Q: What chemical problem does this site on a Campylobacterales thioesterase domain-containing protein pose? The target sequence is: MQIRVYYEDTDAGGVVYHANYLKFCERARSEILYAKGETLSIEGAQFVVKSLQANYHASAKLGDILDITTRVVAVNGASVDFEQNVYRQNTLLFILNVRVVLVNQQGRIVRISERIAQIFT

The starting minibinder, 67 residues long, is: MRVAVAAAQQRKDGTKTVYMNIFDEDEEEAREEQEEKMKEIREQNDPEVVEQFDKIAKEFAEAVLNN

Backbone model:
């Protein structure tokens, strides 16, 4: 997934806010569901973040074009693990390792069905 | 109600690392264990960067909990 950095993504110095990389990565994960013809509400449930580790190597700035890669590391009973990388051309800027869990409308963690698991396989 | 436990760390190679876990109300023991780990990580930062890194961790928690 490719995006451009706009003013709304940056501080007064034109540098991307640290937390905005999470928004870019979230959009990239959402595109996996959309590419399979799903919405973000799937079988009456939605994925939410359970944990993450983020590593910052370099900053993005206003006008940069960023490439976000998403790799499925594991699909477990109720969770999906991703590794997501953010590049400017060939320069690695940011790495996200994130675990998401499927929760129903009551906020309870539910199992990932075989159908949903195949979306990420 | 979900609670975020987060910390940020300056690594020796100059990279910054943020760790975060989200806990439900019924996960109190796991949350307390993680809070102790994050306190240890925060204490390892140089004093001159502690405030900046705490701010980064707070911004992460807000971004995740508001999604």
């Amino acid at each position: 997934m490719q995006i451009r950095v706009y003013y709304e993504d940056t501080d007064a110095g034109g540098v991307v806010y640290h937390a905005n990389y999470l928004k870019f990565c979230e959009r990239a994960r959402s595109e996996i569901l959309y590419a399979k013809g799903e919405t973000l509400s799937i079988e009456g449930a939605q994925f939410v973040v359970k944990s993450l580790q983020a590593n910052y190597h370099a900053s993005a700035k206003l006008g940069d074009i960023l490439d976000i890669t998403t790799r499925v590391v594991a699909v477990n009973g109720a969770s999906v693990d991703f590794e997501q990388n953010v590049y400017r051309q060939n320069t690695l800027l940011f790495i996200l390792n994130v675990r998401v869990v499927l929760v129903n409308q009551q906020g309870r963690i539910v199992r990932i069905s075989e159908r949903i698991a195949q979306i990420f396989t | 109600m979900r609670v975020a436990v987060a910390a940020a760390q300056q690594r020796k190679d100059g990279t910054k690392t943020v760790y975060m876990n989200i806990f439900d109300e019924d996960e109190e023991e796991a949350r307390e264990e993680q809070e102790e780990k994050m306190k240890e990580i925060r204490e390892q930062n140089d004093p001159e960067v502690v405030e900046q890194f705490d701010k980064i961790a707070k911004e992460f928690a807000e971004a995740v909990l508001n999604n």

A: The site offers a strand edge, whose backbone needs hydrogen-bond partners, beside a helical surface mixing greasy and charged side chains. The binder meets it with its second strand and second helix. All structures and binding changes here are computed, with none confirmed by measurement.

Q: What do the binder substitutions p.Val18Met, p.Phe23Val and p.Glu59His together do to affinity?

A: They lower predicted affinity sharply. In the strand, Met18 keeps valine's backbone pairing with target Ala54, while Val23 loses a faint touch on target Lys50. Helical His59 settles against target Ala19. Binder Glu27 loses its salt bridge to Lys50, and binder Phe60 leaves target Leu52 and Ala54. The interface seems to shift, though no single substitution can be blamed.

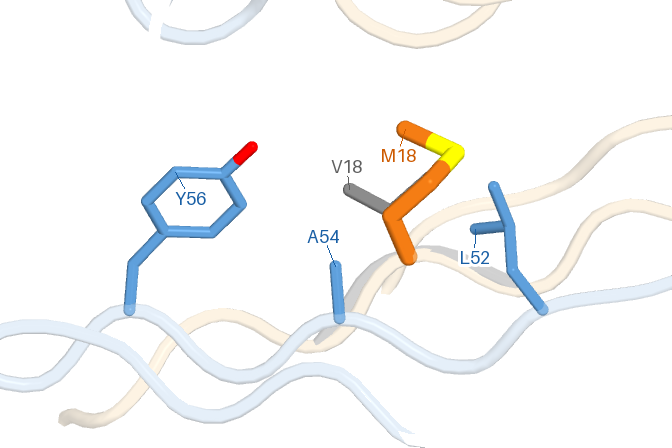
The p.Val18Met substitution near target Leu52, Ala54 and Tyr56, with old side chains gray, new ones orange and target residues blue. In every panel, a dashed line is a polar contact in that particular model; the discussion ignores those that don't recur across predictions.

Q: Is binding preserved in the p.Asn21Gln mutant?

A: Yes, it is predicted to be essentially preserved. This strand asparagine grazes target Lys50 and Ser51. The longer glutamine rests against Ser51, apparently to little effect, so Asn21 stays.

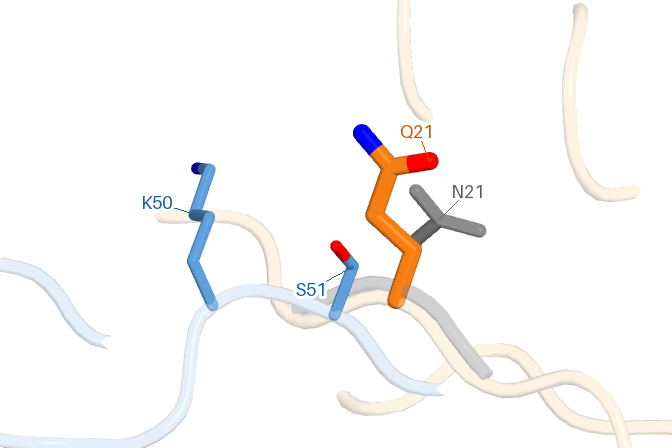
The p.Asn21Gln substitution near target Lys50 and Ser51.

Q: Will the target be bound less tightly after p.Val18Asp with p.Phe60Met?

A: Yes, far less tightly in the prediction, which finds no reliable bound arrangement. Originally, Val18 pairs with target Ala54, and Phe60 lies against target His18, Ala19, Leu22, Leu52, Ala54 and Tyr56. A charge near that largely nonpolar patch may be costly, but the two effects cannot be separated.

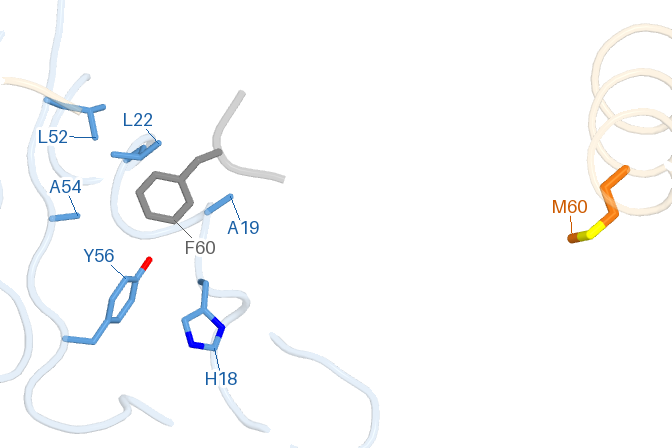
The p.Phe60Met substitution, overlaid on the earlier design's pose, with target His18, Ala19, Leu22, Leu52, Ala54 and Tyr56.

Q: If we introduced p.Ala63Asp, should we expect improvement?

A: No, expect a decline. This second-helix alanine brushes target Ala19 and Leu22, whereas aspartate forms a salt bridge with target Lys23. Plausibly, that bridge does not repay the cost of stripping water from a carboxylate beside nonpolar residues.

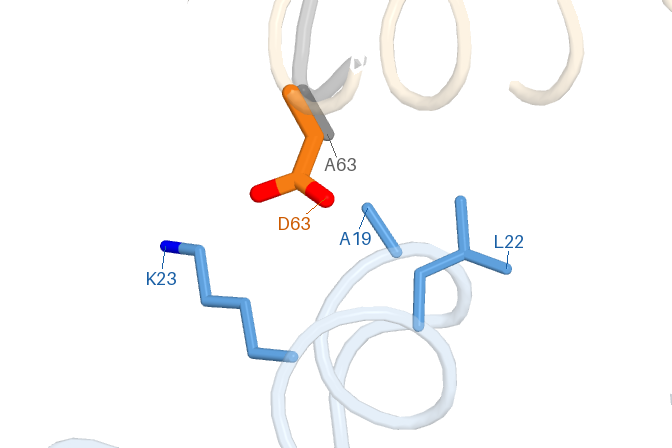
The p.Ala63Asp substitution near target Ala19, Leu22 and Lys23.

Q: How would you categorise p.Ala30Glu: enhancing, reducing or neutral?

A: Neutral for predicted affinity. Neither side chain at this first-helix position makes lasting contact with the target, and Ala30 stays.

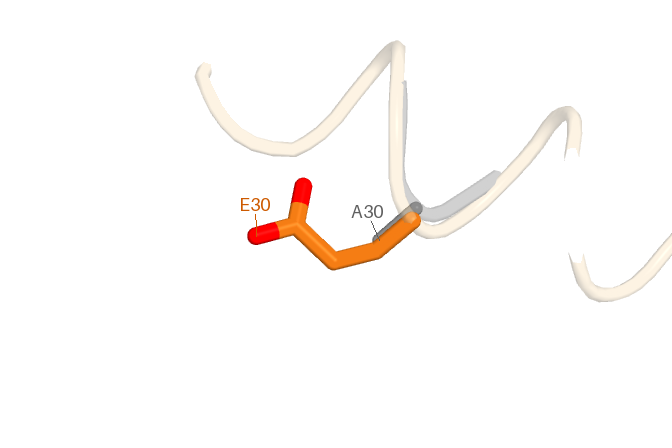
The p.Ala30Glu substitution, with no target residue close enough to draw.

Q: Does combining p.Lys16Met, p.Asp24Ser and p.Phe60Tyr damage binding?

A: It does; predicted binding suffers badly. In the strand, Met16 trades lysine's hydrogen bond to target His18 for packing, while loop Ser24 newly grazes target Lys50. Tyr60 keeps only target Ala19 from phenylalanine's broad patch. The strand gains packing on target Val49, Asn55 and Tyr56, but binder Ile22 loosens from Lys50 and the Glu27 salt bridge disappears. Tyrosine's hydroxyl may fit poorly, though it is not tested alone.

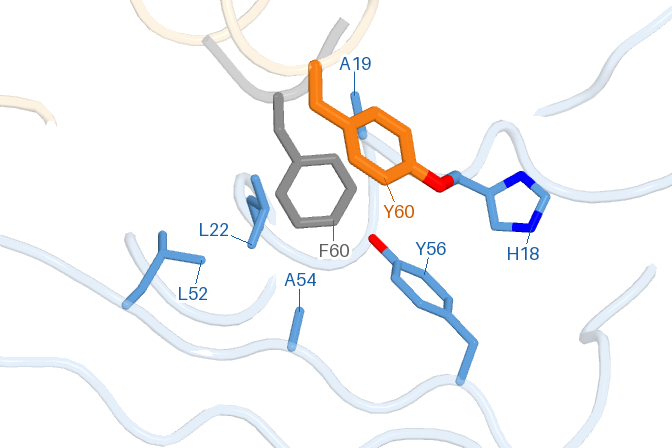
The p.Phe60Tyr substitution near target His18, Ala19, Leu22, Leu52, Ala54 and Tyr56.

Q: What does p.Lys16Met with p.Asn67Gln do to affinity?

A: The pair raises predicted affinity, and this mutant becomes the working design. Met16 retains the backbone pairing with target Tyr56 and lies against both that residue and target His18; a flexible, uncharged chain may suit those rings. At the binder's tail, Gln67 just reaches target Glu26 and Val49, where asparagine has no lasting contact. Either substitution could be responsible.

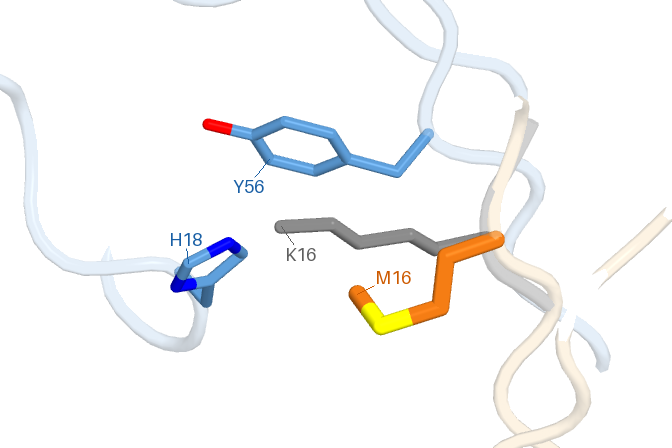
The p.Lys16Met substitution near target His18 and Tyr56.

Q: Does binding survive intact in the p.Glu27Thr mutant?

A: No, predicted binding is reduced. Glutamate reaches from a binder loop to form a salt bridge with target Lys50, while the short, neutral threonine makes no lasting contact. Since nothing else is substituted, the bridge appears worth keeping.

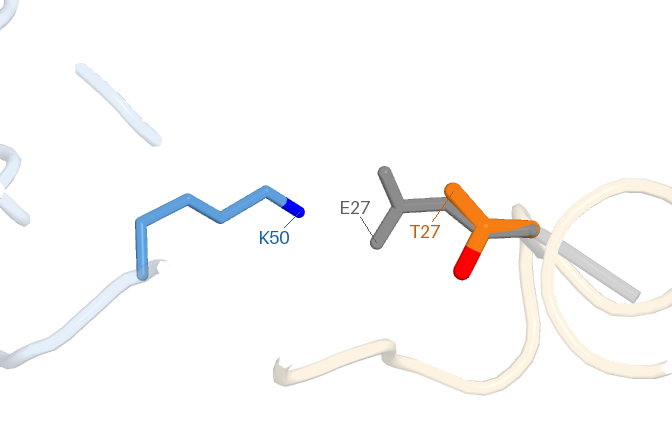
The p.Glu27Thr substitution near target Lys50.

Q: Will the target be held less tightly after p.Ile22Val?

A: No, about equally tightly in the model. Both branched strand residues make the same backbone hydrogen bonds and packing with target Lys50, so isoleucine's extra carbon seems dispensable. The working design keeps Ile22.

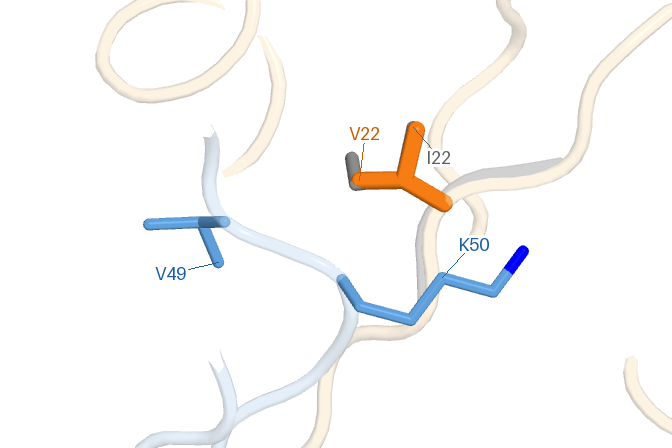
The p.Ile22Val substitution near target Val49 and Lys50.

Q: Should we expect p.Glu35Arg to improve the binder?

A: No, expect no meaningful change. The charge reverses at a first-helix position where neither residue engages the target, and Glu35 stays.

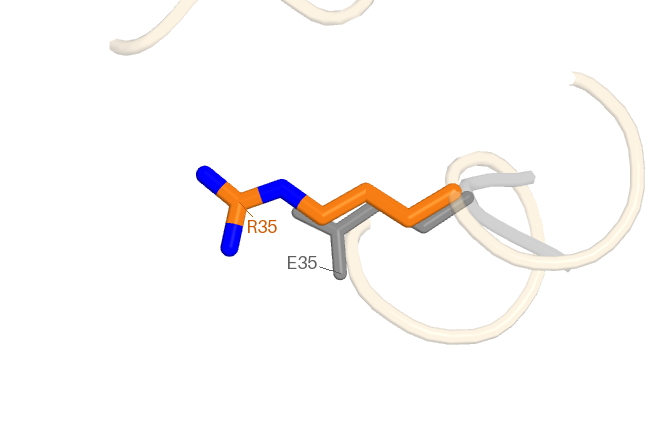
The p.Glu35Arg substitution, with no target residue close enough to draw.

Q: Which category fits p.Met16Gln with p.Val18Gly?

A: Strongly affinity-reducing, by prediction, with no dependable bound structure emerging. In the working design, these residues pair with target Tyr56 and Ala54. Glutamine adds polarity, and glycine removes a strand-favoring side chain, so either could unsettle that pairing.

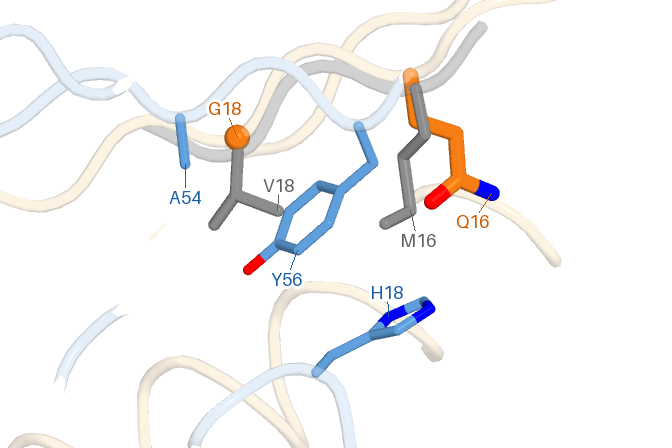
The p.Met16Gln and p.Val18Gly substitutions with target His18, Ala54 and Tyr56.

Q: Assess whether p.Arg2Met, p.Tyr19Gln and p.Glu59Met together damage binding.

A: They do; modelled binding suffers. Near the binder's start, Met2 loses arginine's light contact with target Val48 and Val49. Strand Tyr19 rests on target Gln53, whereas Gln19 only skims it and Leu52. Met59 exchanges a slight touch on target Ala19 for packing on target Tyr17. Losing the aromatic surface may matter, but that is not isolated.

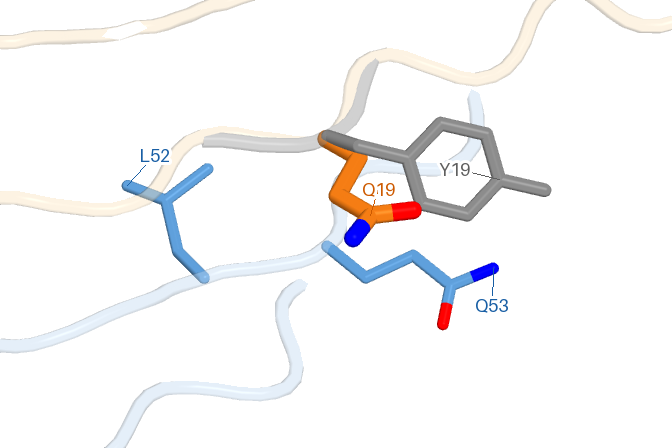
The p.Tyr19Gln substitution near target Leu52 and Gln53.

Q: What does p.Met16Gln with p.Val18Asn do to affinity?

A: It lowers predicted affinity greatly. Backbone pairing with target Tyr56 and Ala54 persists, although Gln16 lacks methionine's packing on target His18. Every Val18 replacement so far accompanies a large decline, suggesting a need for a compact, branched, nonpolar residue, but each comes with other substitutions.

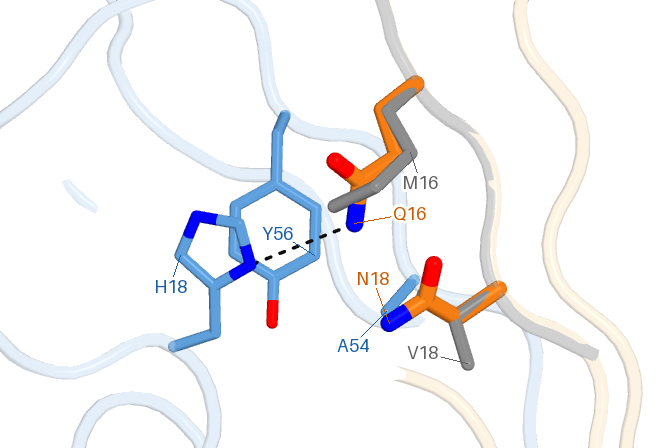
The p.Met16Gln and p.Val18Asn substitutions near target His18, Ala54 and Tyr56.

Q: Is binding preserved with p.Met20Ile?

A: Preserved and improved, by prediction, so Ile20 joins the working design. Both residues pair with and pack against target Leu52. Binder Phe60 gains contact with target Phe94, while binder Met16 leaves target His18. The contacts do not clearly explain the gain; isoleucine's branching may steady the strand.

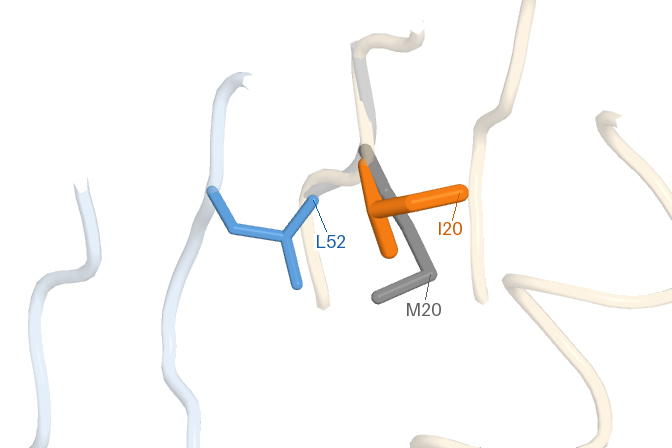
The p.Met20Ile substitution beside target Leu52.

Q: Will the target be bound less tightly after p.Thr15Ile, p.Glu27Gly and p.Gln67Arg?

A: Yes, much less tightly in the model. Strand Ile15 adds target Asn55 to threonine's contact with His57. Arg67 replaces a light touch on target Val49 with a salt bridge to target Glu26. However, Gly27 gives up the Lys50 bridge, and binder Phe60 leaves target Phe94. The lost bridge probably contributes, as with Thr27, though the other substitutions may too.

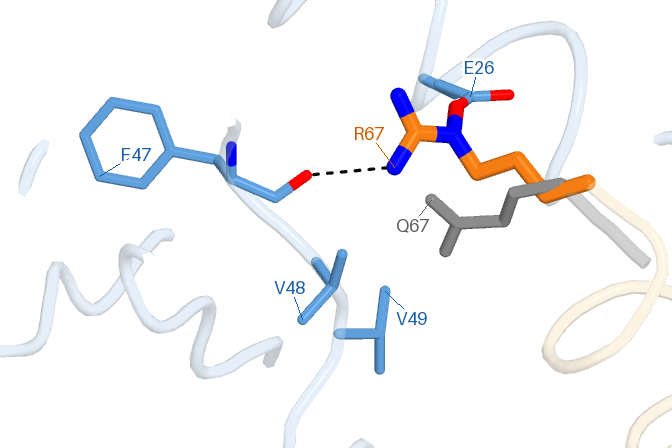
The p.Gln67Arg substitution near target Glu26, Phe47, Val48 and Val49.

Q: If we introduced p.Ile22Val, p.Phe60Ala and p.Ala63Val, should we expect improvement?

A: Yes, improvement is expected, and all three enter the working design. Val22 keeps isoleucine's contacts with target Lys50. Ala60 gives up phenylalanine's packing on target His18, Ala19, Leu22 and Phe94, merely brushing Ala19 and Leu22. Val63, bulkier than alanine, leans on target Lys23. Binder Arg2 now packs on target Val48 and hydrogen-bonds to the Val49 backbone, and binder Met16 regains His18. Since p.Ile22Val alone changes little, the helix pair may let the binder seat better, though neither is isolated.

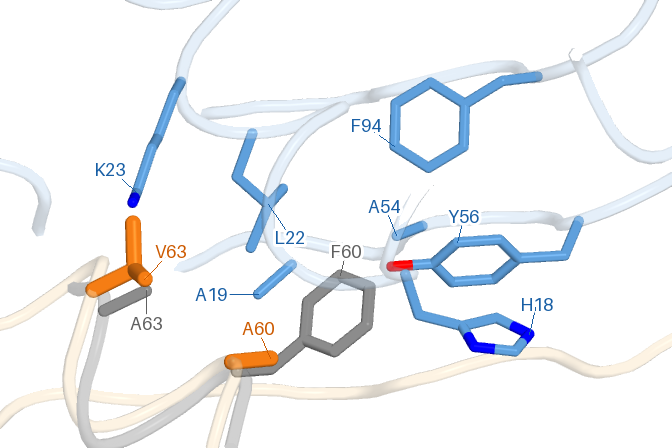
The p.Phe60Ala and p.Ala63Val substitutions with target His18, Ala19, Leu22, Lys23, Ala54, Tyr56 and Phe94.

Q: Which design is best overall?

A: That mutant, which carries p.Lys16Met, p.Met20Ile, p.Ile22Val, p.Phe60Ala, p.Ala63Val and p.Asn67Gln. It is predicted to bind far better than the start, with a confidently modelled interface. Its sequence is: MRVAVAAAQQRKDGTMTVYINVFDEDEEEAREEQEEKMKEIREQNDPEVVEQFDKIAKEAAEVVLNQ

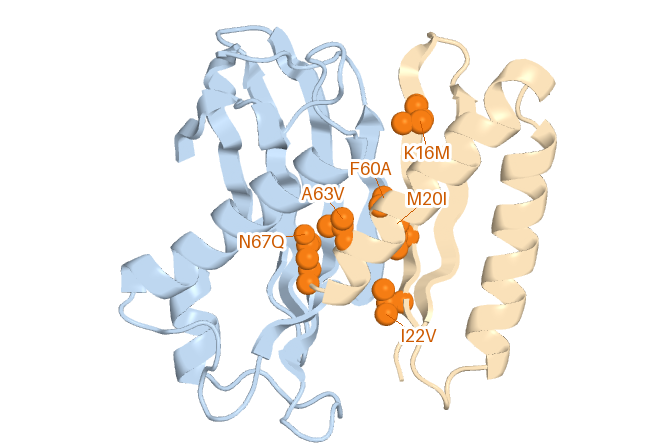
The final complex, with the target pale blue, the binder pale orange and side chains that differ from the start as orange spheres.

Q: What does this target want from a binder?

A: The predictions favor a strand whose positions 16, 18, 20 and 22 pair with target Tyr56, Ala54, Leu52 and Lys50. Nonpolar side chains suit them: methionine at 16, valine at 18, isoleucine at 20, and valine or isoleucine at 22. Binder Glu27 should keep its bridge to Lys50, and Tyr19 its packing on target Gln53.

On the helix, the favored combination is small Ala60 with nonpolar Val63, so a large ring at 60 is not essential. Binder Arg2 and Gln67 add hydrogen bonds around target Val49, with Gln67 also reaching target Leu22 and Arg29.

The predictions disfavor aspartate at 63, losing Glu27 and, less certainly, replacing Val18 or putting tyrosine or methionine at 60. A new salt bridge is no guarantee of a predicted gain.